User: The target is the DUF2213 domain-containing protein from Phascolarctobacterium succinatutens.

Target sequence: MSKAYFGSRISDHILKTPEGFLICKDVPIARTGTQQYRGCEFGGPVADGIYNVQRPEAEVFDRAAVASFEGKPVCDEHPDEDVTPDNYGRYMKGVCRDVRRGDGDLSNCLVADLVIYDADLINKIEAGKREISCGYDCLWNPTSDSSYDQLEIRGNHVAVVDRGRAGHKVAIRDTADDKKD

Starting minibinder sequence: MRVELLDARDRVVRRIRNLGAQVSAPRRPELTALRVMGARFELQPGRPLRAARPVRVAGRRLRAEVIEYRGRLFARLKAPNGSNVDPLPPSAAR

The two are predicted to dock like this:
Amino acid sequence: MSKAYFGSRISDHILKTPEGFLICKDVPIARTGTQQYRGCEFGGPVADGIYNVQRPEAEVFDRAAVASFEGKPVCDEHPDEDVTPDNYGRYMKGVCRDVRRGDGDLSNCLVADLVIYDADLINKIEAGKREISCGYDCLWNPTSDSSYDQLEIRGNHVAVVDRGRAGHKVAIRDTADDKKD
Amino acid sequence: MRVELLDARDRVVRRIRNLGAQVSAPRRPELTALRVMGARFELQPGRPLRAARPVRVAGRRLRAEVIEYRGRLFARLKAPNGSNVDPLPPSAAR
Repeated sequence: MSKAYFGSRISDHILKTPEGFLICKDVPIARTGTQQYRGCEFGGPVADGIYNVQRPEAEVFDRAAVASFEGKPVCDEHPDEDVTPDNYGRYMKGVCRDVRRGDGDLSNCLVADLVIYDADLINKIEAGKREISCGYDCLWNPTSDSSYDQLEIRGNHVAVVDRGRAGHKVAIRDTADDKKD
Repeated sequence: MRVELLDARDRVVRRIRNLGAQVSAPRRPELTALRVMGARFELQPGRPLRAARPVRVAGRRLRAEVIEYRGRLFARLKAPNGSNVDPLPPSAAR
């Protein structure tokens, strides 16, 4: 069911409230599949080794994992610490809501609405800073000498980043031209 | 990190020494306990383990955490407040 919004529609996926907050609709925030990590990023056995890390469909769409992202802070870049009740005010620029599995060509993604409060981040998003990278805890299960699965995923925050590991399709969308490319 | 898997007679049936963020192993039926950096964790039938114990690692006060998930045991090191520990992964999946 469509939501009613007070404010102006800036694009197919972005609304602005009367006081100027952004509502970024139907944002892919994470995807399943394989991504590369260096060992130093997660404490793998070889610090500069390259590892193929699977984010399995069963783990990404597990009901508890999906629920764990609901209401989590949106941040401008990843904080250098876990976001907690003691520090959230330093990092929180918005909120993630309505987390669910995507449909159609987004069926391998988690999708959410992002409400952005912070003026500086709003300006950055409007200027093109749109990629998303989630911060989360997980269990790292080795599957070979050079591969891991991420299990028991629990969301900590949703970061707006210049370049995310999940690729440019995991990003705030402001036009319909993503459907072609 | 150092992990020992123990049977019912307190024999070490497997030792794992790993510089990585986490150590994992299947929960085999013969196992009754494990030690992580010296801290002992008991395995109980029908009750998945999820526990943490204080340990010292290179003079740092840390917590050893053991989690049983889908038939596997995962051991990892955490800060006293439960946060992940650098250079072991922070909230590491970015």

Advisor: All structures and effects on binding discussed here are computed predictions, not measurements.

User: What does R70→Y do in its binder loop?

Advisor: It is a large predicted loss. Binder R70 forms a salt bridge with E59 in a target helix, and with tyrosine the binder cannot be placed reliably on the target. Losing the charge pair is a plausible cause, though there are no trustworthy new contacts to compare. The starting minibinder remains the parent sequence.

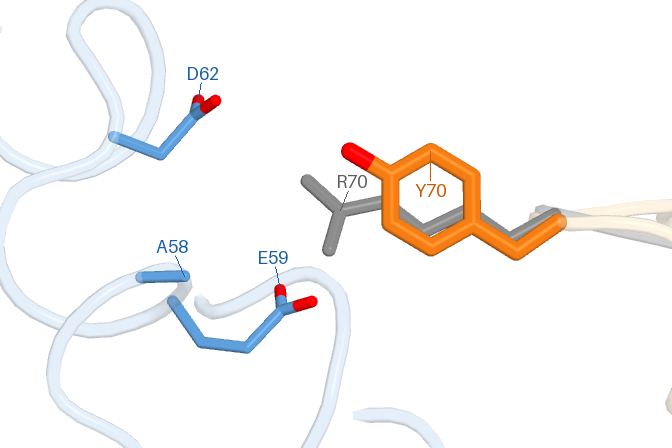
R70→Y is overlaid on the earlier pose near target A58, E59 and D62, with the old side chain gray, the new one orange and target residues blue. Only one of the repeated predictions is pictured each time, with dashes for its possible hydrogen bonds; the text follows the consensus of the predictions, so the two can differ.

User: What about the loop changes G20→A + A93→V?

Advisor: Together they are predicted to be helpful. Binder G20 only grazes target G43, whereas A20 rests against target P45. Binder A93 lies against target Y136, but V93 has no lasting partner.

The binder also repositions. Its Q22 switches a hydrogen bond from the backbone of target W140 to that of F42, its S24 bonds to target N141, and its F74 meets target L151, while hydrogen bonds to target D137 and R165 are lost. Neither change can be credited alone, and both enter the parent sequence.

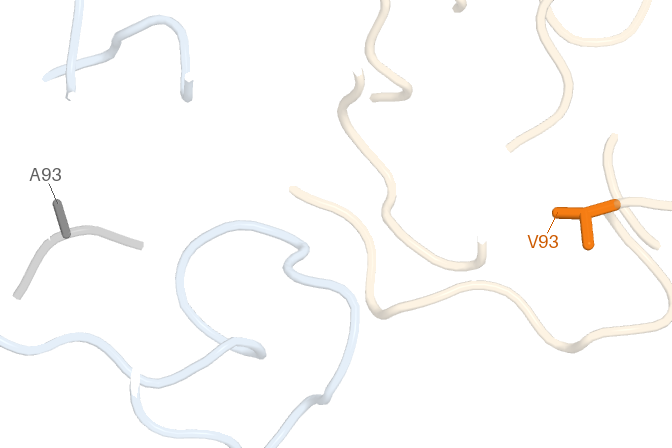
A93→V is shown with the old binder overlaid on the new pose and no target residue near enough to draw.

User: How does A21→D fare in the binder loop?

Advisor: It scores below the parent sequence. The backbone of binder A21 hydrogen-bonds to the backbone of target G43. Aspartate loses that bond and only brushes target F42 and G43, while binder A20 and P87 lose their contacts with target P45 and A47. A charged group may be hard to accommodate so near the target's main chain.

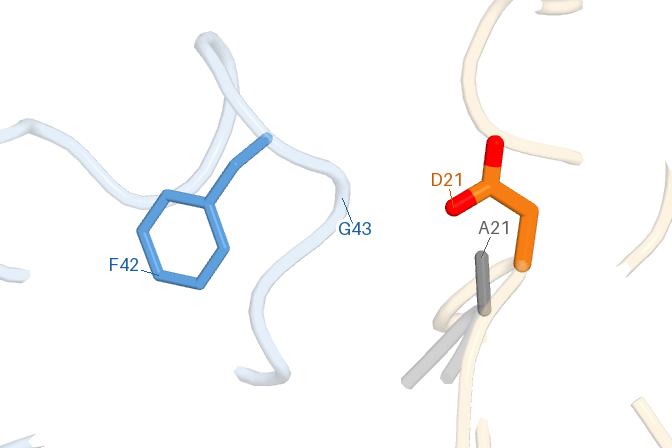
A21→D is shown beside target F42 and G43.

User: And Q22→N, in the binder's third strand?

Advisor: Predicted affinity rises. Like glutamine, asparagine hydrogen-bonds to the backbone of target F42 and sits against target W140, and binder L19 now reaches target P45. An amide on a shorter stalk may keep the same bond while letting the neighboring loop settle closer. N22 joins the parent sequence.

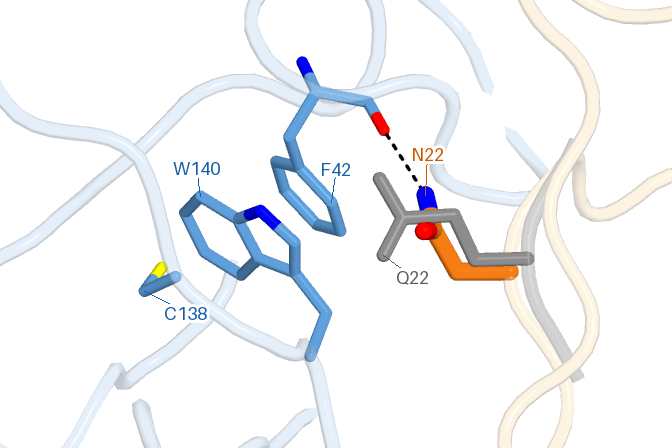
Q22→N is shown with target F42, C138 and W140.

User: What happens with L5→A in the binder's first strand?

Advisor: This change is predicted to be harmful. Neither residue makes sustained contact with the target, so direct contacts do not explain the result. The binder does sit differently, and leucine may support its fold, so L5 stays.

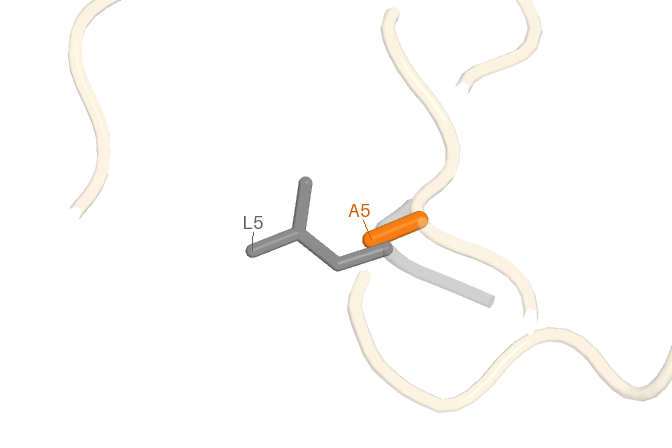
L5→A is shown with no target residue within drawing range.

User: How about the loop change L19→T?

Advisor: It brings a predicted gain. Binder L19 leans against target P45, whereas threonine hydrogen-bonds to that residue's backbone. Binder P87 also gains contact with target G43 and P45. A small polar side chain seems to suit the exposed main chain of this target loop, and T19 is carried forward.

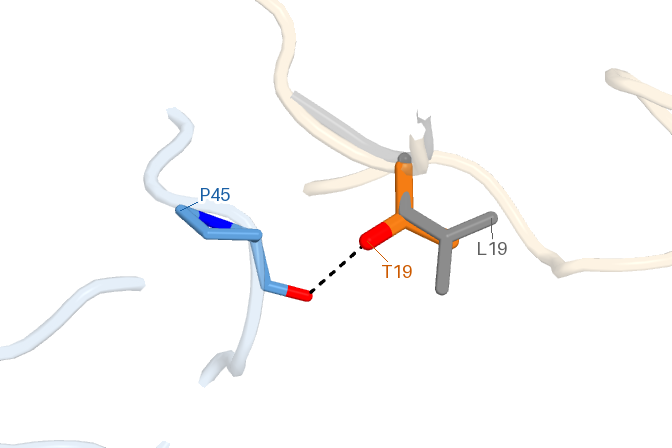
L19→T is shown next to target P45.

User: What does A21→T do?

Advisor: Predicted affinity falls. Threonine keeps the backbone hydrogen bond to target G43 and adds another bond to it, but alanine's snug nonpolar contact is gone. The branched side chain may fit less well, with a cost that the extra bond does not repay. The parent sequence keeps A21.

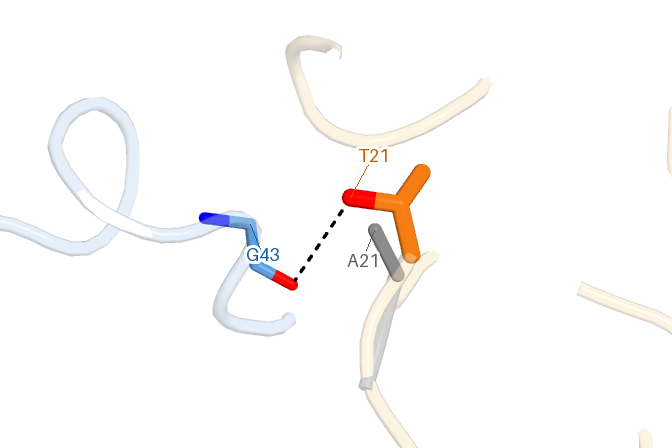
A21→T is shown against target G43.

User: And N22→S?

Advisor: That design scores below the parent sequence. Binder N22 bonds to the backbone of target F42 and lies against W140, while serine only skims target G43 and W140. It is probably too short to do either job, so asparagine remains.

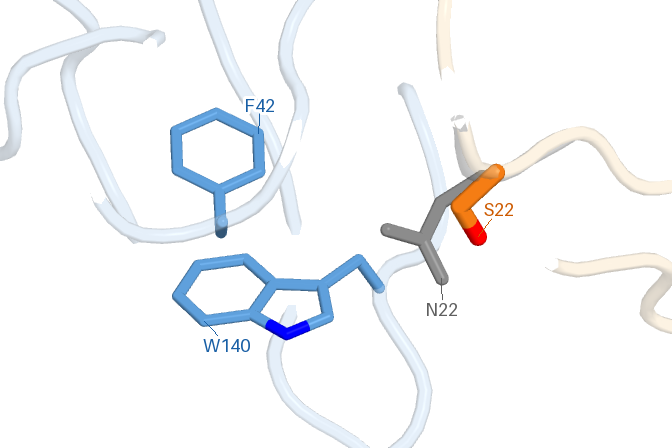
N22→S is shown with target F42 and W140.

User: What comes of A20→F?

Advisor: It is predicted to be very harmful. Phenylalanine keeps alanine's contact with target P45 and also reaches G43. However, binder A21 loses its close fit against target G43, and binder P87 loses target G43 and G44. The bulky ring may wedge these neighbors away from the target loop. A20 stays.

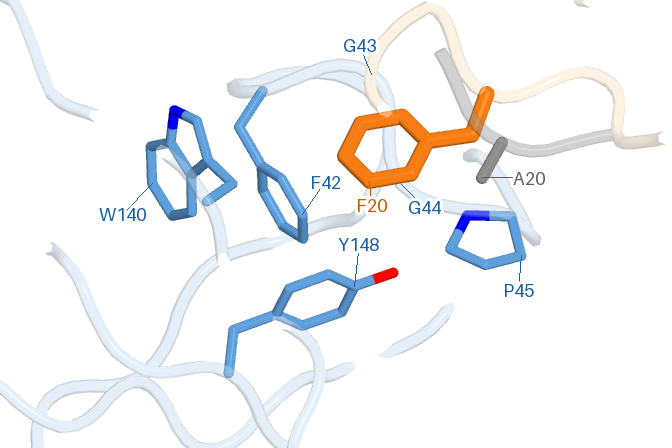
A20→F is shown among target F42, G43, G44, P45, W140 and Y148.

User: How does A21→Y compare with the parent sequence?

Advisor: It scores far below. Tyrosine preserves alanine's backbone bond and contact with target G43, and binder F74 picks up target W140, but binder P87 comes away from target G43, G44 and P45. Making room for the ring probably disturbs the other binder loop that holds this stretch, and the change is dropped.

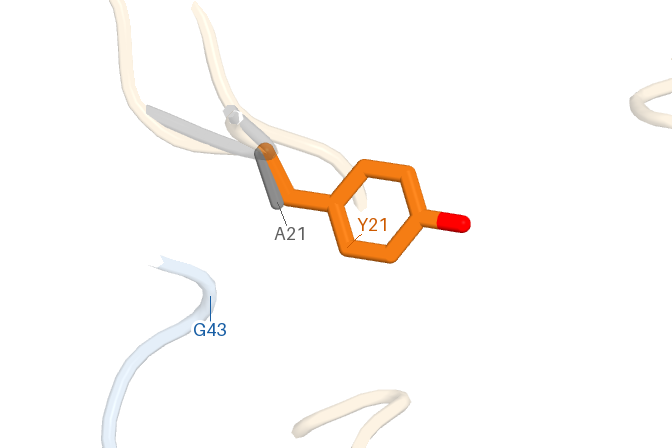
A21→Y is shown beside target G43.

User: What about R72→E in the binder's eighth strand?

Advisor: The result is a predicted loss. Binder R72 hydrogen-bonds to target N141, whereas glutamate hardly reaches it, and the binder moves on the target. The missing bond may matter, as may adding negative charge near an acidic target face. The parent sequence retains R72.

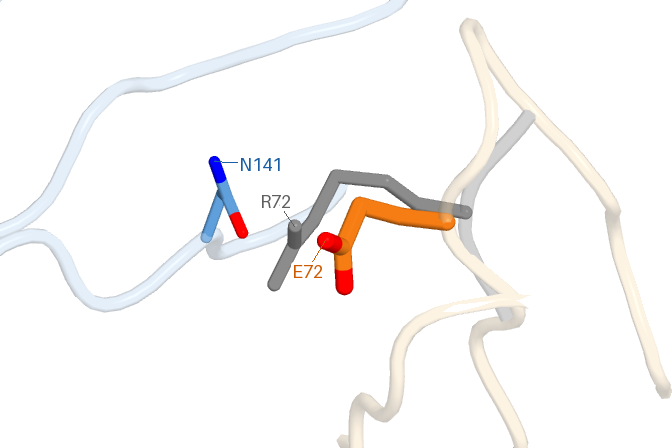
R72→E is shown near target N141.

User: And the loop change D86→E?

Advisor: This design scores above the parent sequence. Either acid makes only glancing contact with target C40 and G43, and the differences appear elsewhere. Binder N84 settles against target F42, and binder V85 forms a main-chain hydrogen bond with target G43, although binder R72 loses its bond to target N141. Glutamate may act indirectly, by allowing a better loop shape. E86 is carried forward.

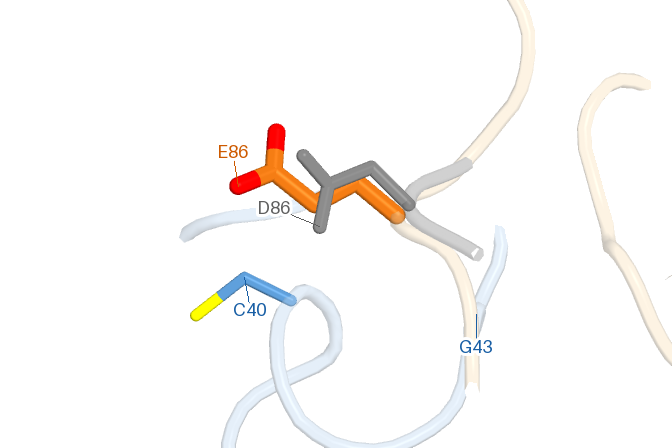
D86→E is shown with target C40 and G43.

User: What does A20→Q give?

Advisor: Predicted affinity falls sharply. Glutamine keeps alanine's contact with target P45 and adds a hydrogen bond to target Y148, while binder P87 gains target G39. These contacts do not account for the decline. Taken with phenylalanine, the result suggests that long or bulky side chains fit poorly here, so A20 remains.

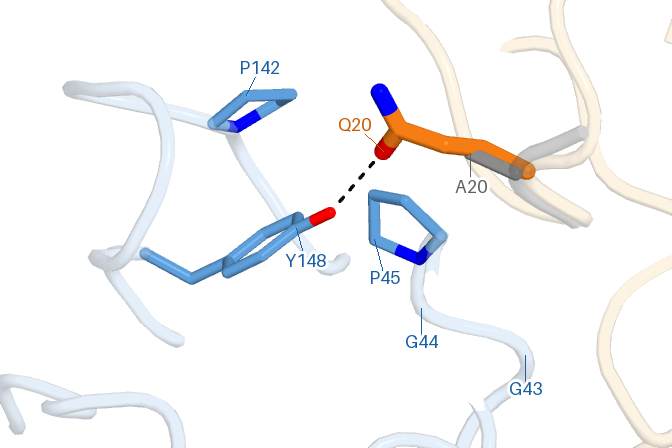
A20→Q is shown among target G43, G44, P45, P142 and Y148.

User: How does A21→L + N22→M turn out?

Advisor: The pair is a large predicted loss. Leucine retains alanine's interactions with target G43. Methionine lies against target L139 and W140 but lacks the amide that bonds to the backbone of target F42.

Binder R72 regains target N141, yet the salt bridge from binder K78 to target D137 disappears, as do the bonds from binder R76 and N84 to the backbones of target C138 and E41. Added bulk and the missing amide could both contribute, and neither change is kept.

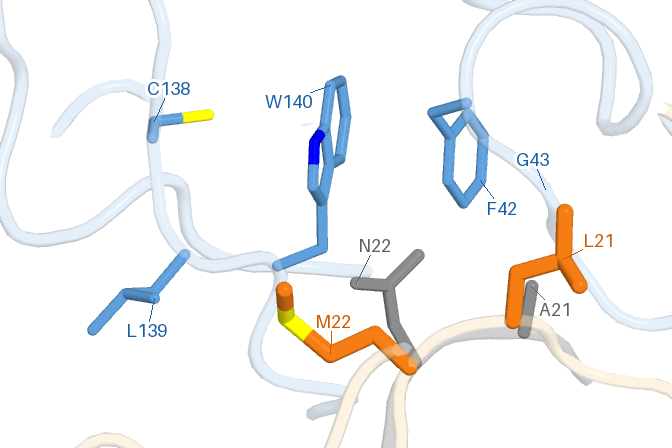
A21→L + N22→M is shown with target F42, G43, C138, L139 and W140.

User: What about T19→F + S24→N?

Advisor: The combination is predicted to be harmful. Phenylalanine touches target P45 but gives up threonine's hydrogen bond to its backbone. In the binder's third strand, N24 bonds to target N141 as serine does. The lost bond is a reasonable suspect, given the earlier comparison with leucine, but the changes are not tested separately. The parent sequence is unchanged.

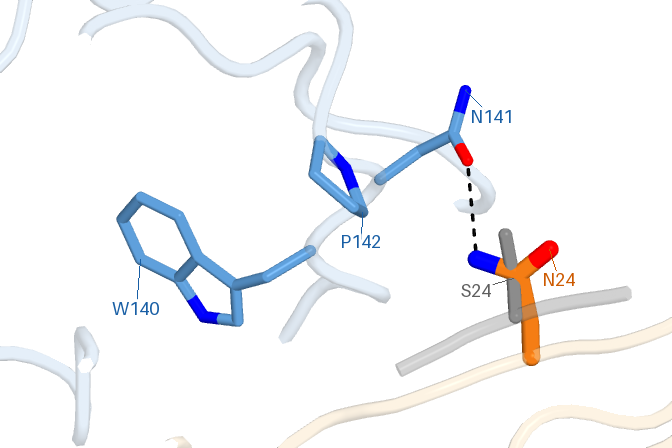
S24→N is shown beside target W140, N141 and P142.

User: And A21→K?

Advisor: It scores far below the parent sequence. Lysine maintains alanine's backbone bond and contact with target G43, but binder N84 loses target E41 and F42, and binder V85 loses its main-chain bond to target G43. As with tyrosine, a larger residue here appears to unsettle the adjacent binder loop. Alanine stays.

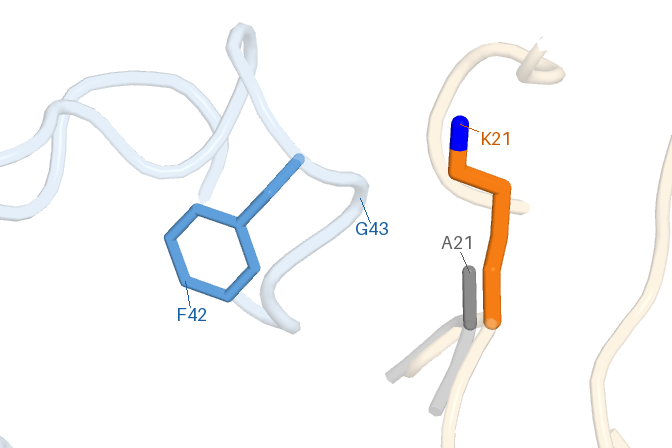
A21→K is shown with target F42 and G43.

User: What happens with the loop changes V85→M + P87→N?

Advisor: Predicted affinity falls steeply. Methionine loses valine's main-chain bond to target G43 and only brushes F42 and G43. Binder P87 lies along target G43, G44, P45 and A47, while asparagine keeps G43 and A47 and hydrogen-bonds to the backbones of G44 and P45.

Binder R72 recovers its bond to target N141, but binder N84 loses target E41 and F42. Removing proline's rigidity or valine's branching may reshape the loop, though this design cannot tell the two apart. Neither is retained.

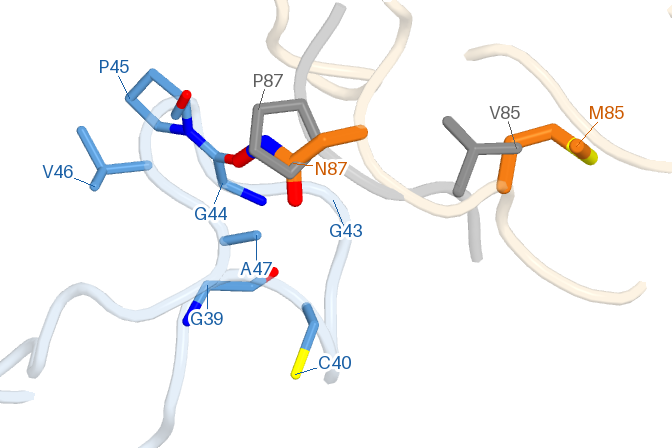
V85→M + P87→N is shown with target G39, C40 and G43 through A47.

User: Which design is best overall?

Advisor: It is the one carrying L19→T + G20→A + Q22→N + D86→E + A93→V. It scores far above the starting minibinder, and its interface is predicted with confidence.

Final sequence: MRVELLDARDRVVRRIRNTAANVSAPRRPELTALRVMGARFELQPGRPLRAARPVRVAGRRLRAEVIEYRGRLFARLKAPNGSNVEPLPPSAVR

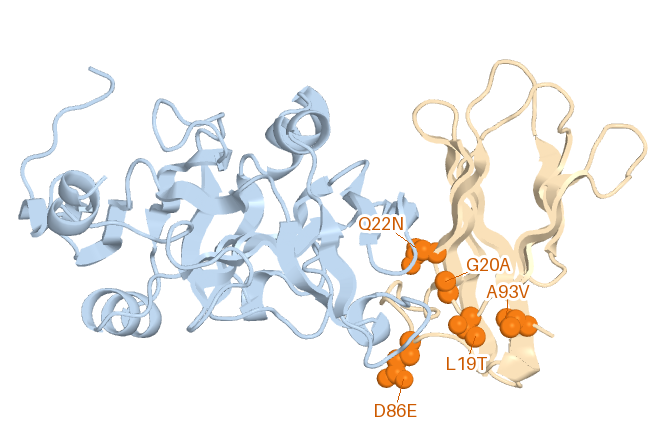
The final complex is shown with the target pale blue, the binder pale orange and side chains that differ from the start as orange spheres.

User: What does this target want from a binder?

Advisor: The predictions favor a close fit around target E41 through A47, with hydrogen bonds to its main chain. On the binder, that means a small hydroxyl side chain at T19, alanines at 20 and 21, and a short amide at N22. Binder N84, V85 and P87 hold the same stretch, apparently helped indirectly by E86.

The rest of the modelled interface is a hydrophobic patch with acidic neighbors. Binder I67, Y69 and F74 cover target L139 and L151, and binder S24 bonds to target N141. Positive side chains meet the acids: binder R50 with target E152, binder R70 with target E59 and D62, and binder R76 and K78 with target D137. Of these, only R70 is changed on its own, so the others' importance is inferred from contacts.

The predictions disfavor enlarging binder A20 or A21, losing the N22 amide, replacing V85 and P87 together, removing the R70 charge, reversing the R72 charge or trimming L5. They favor preserving the fit of both binder loops over adding a hydrogen bond that disturbs it.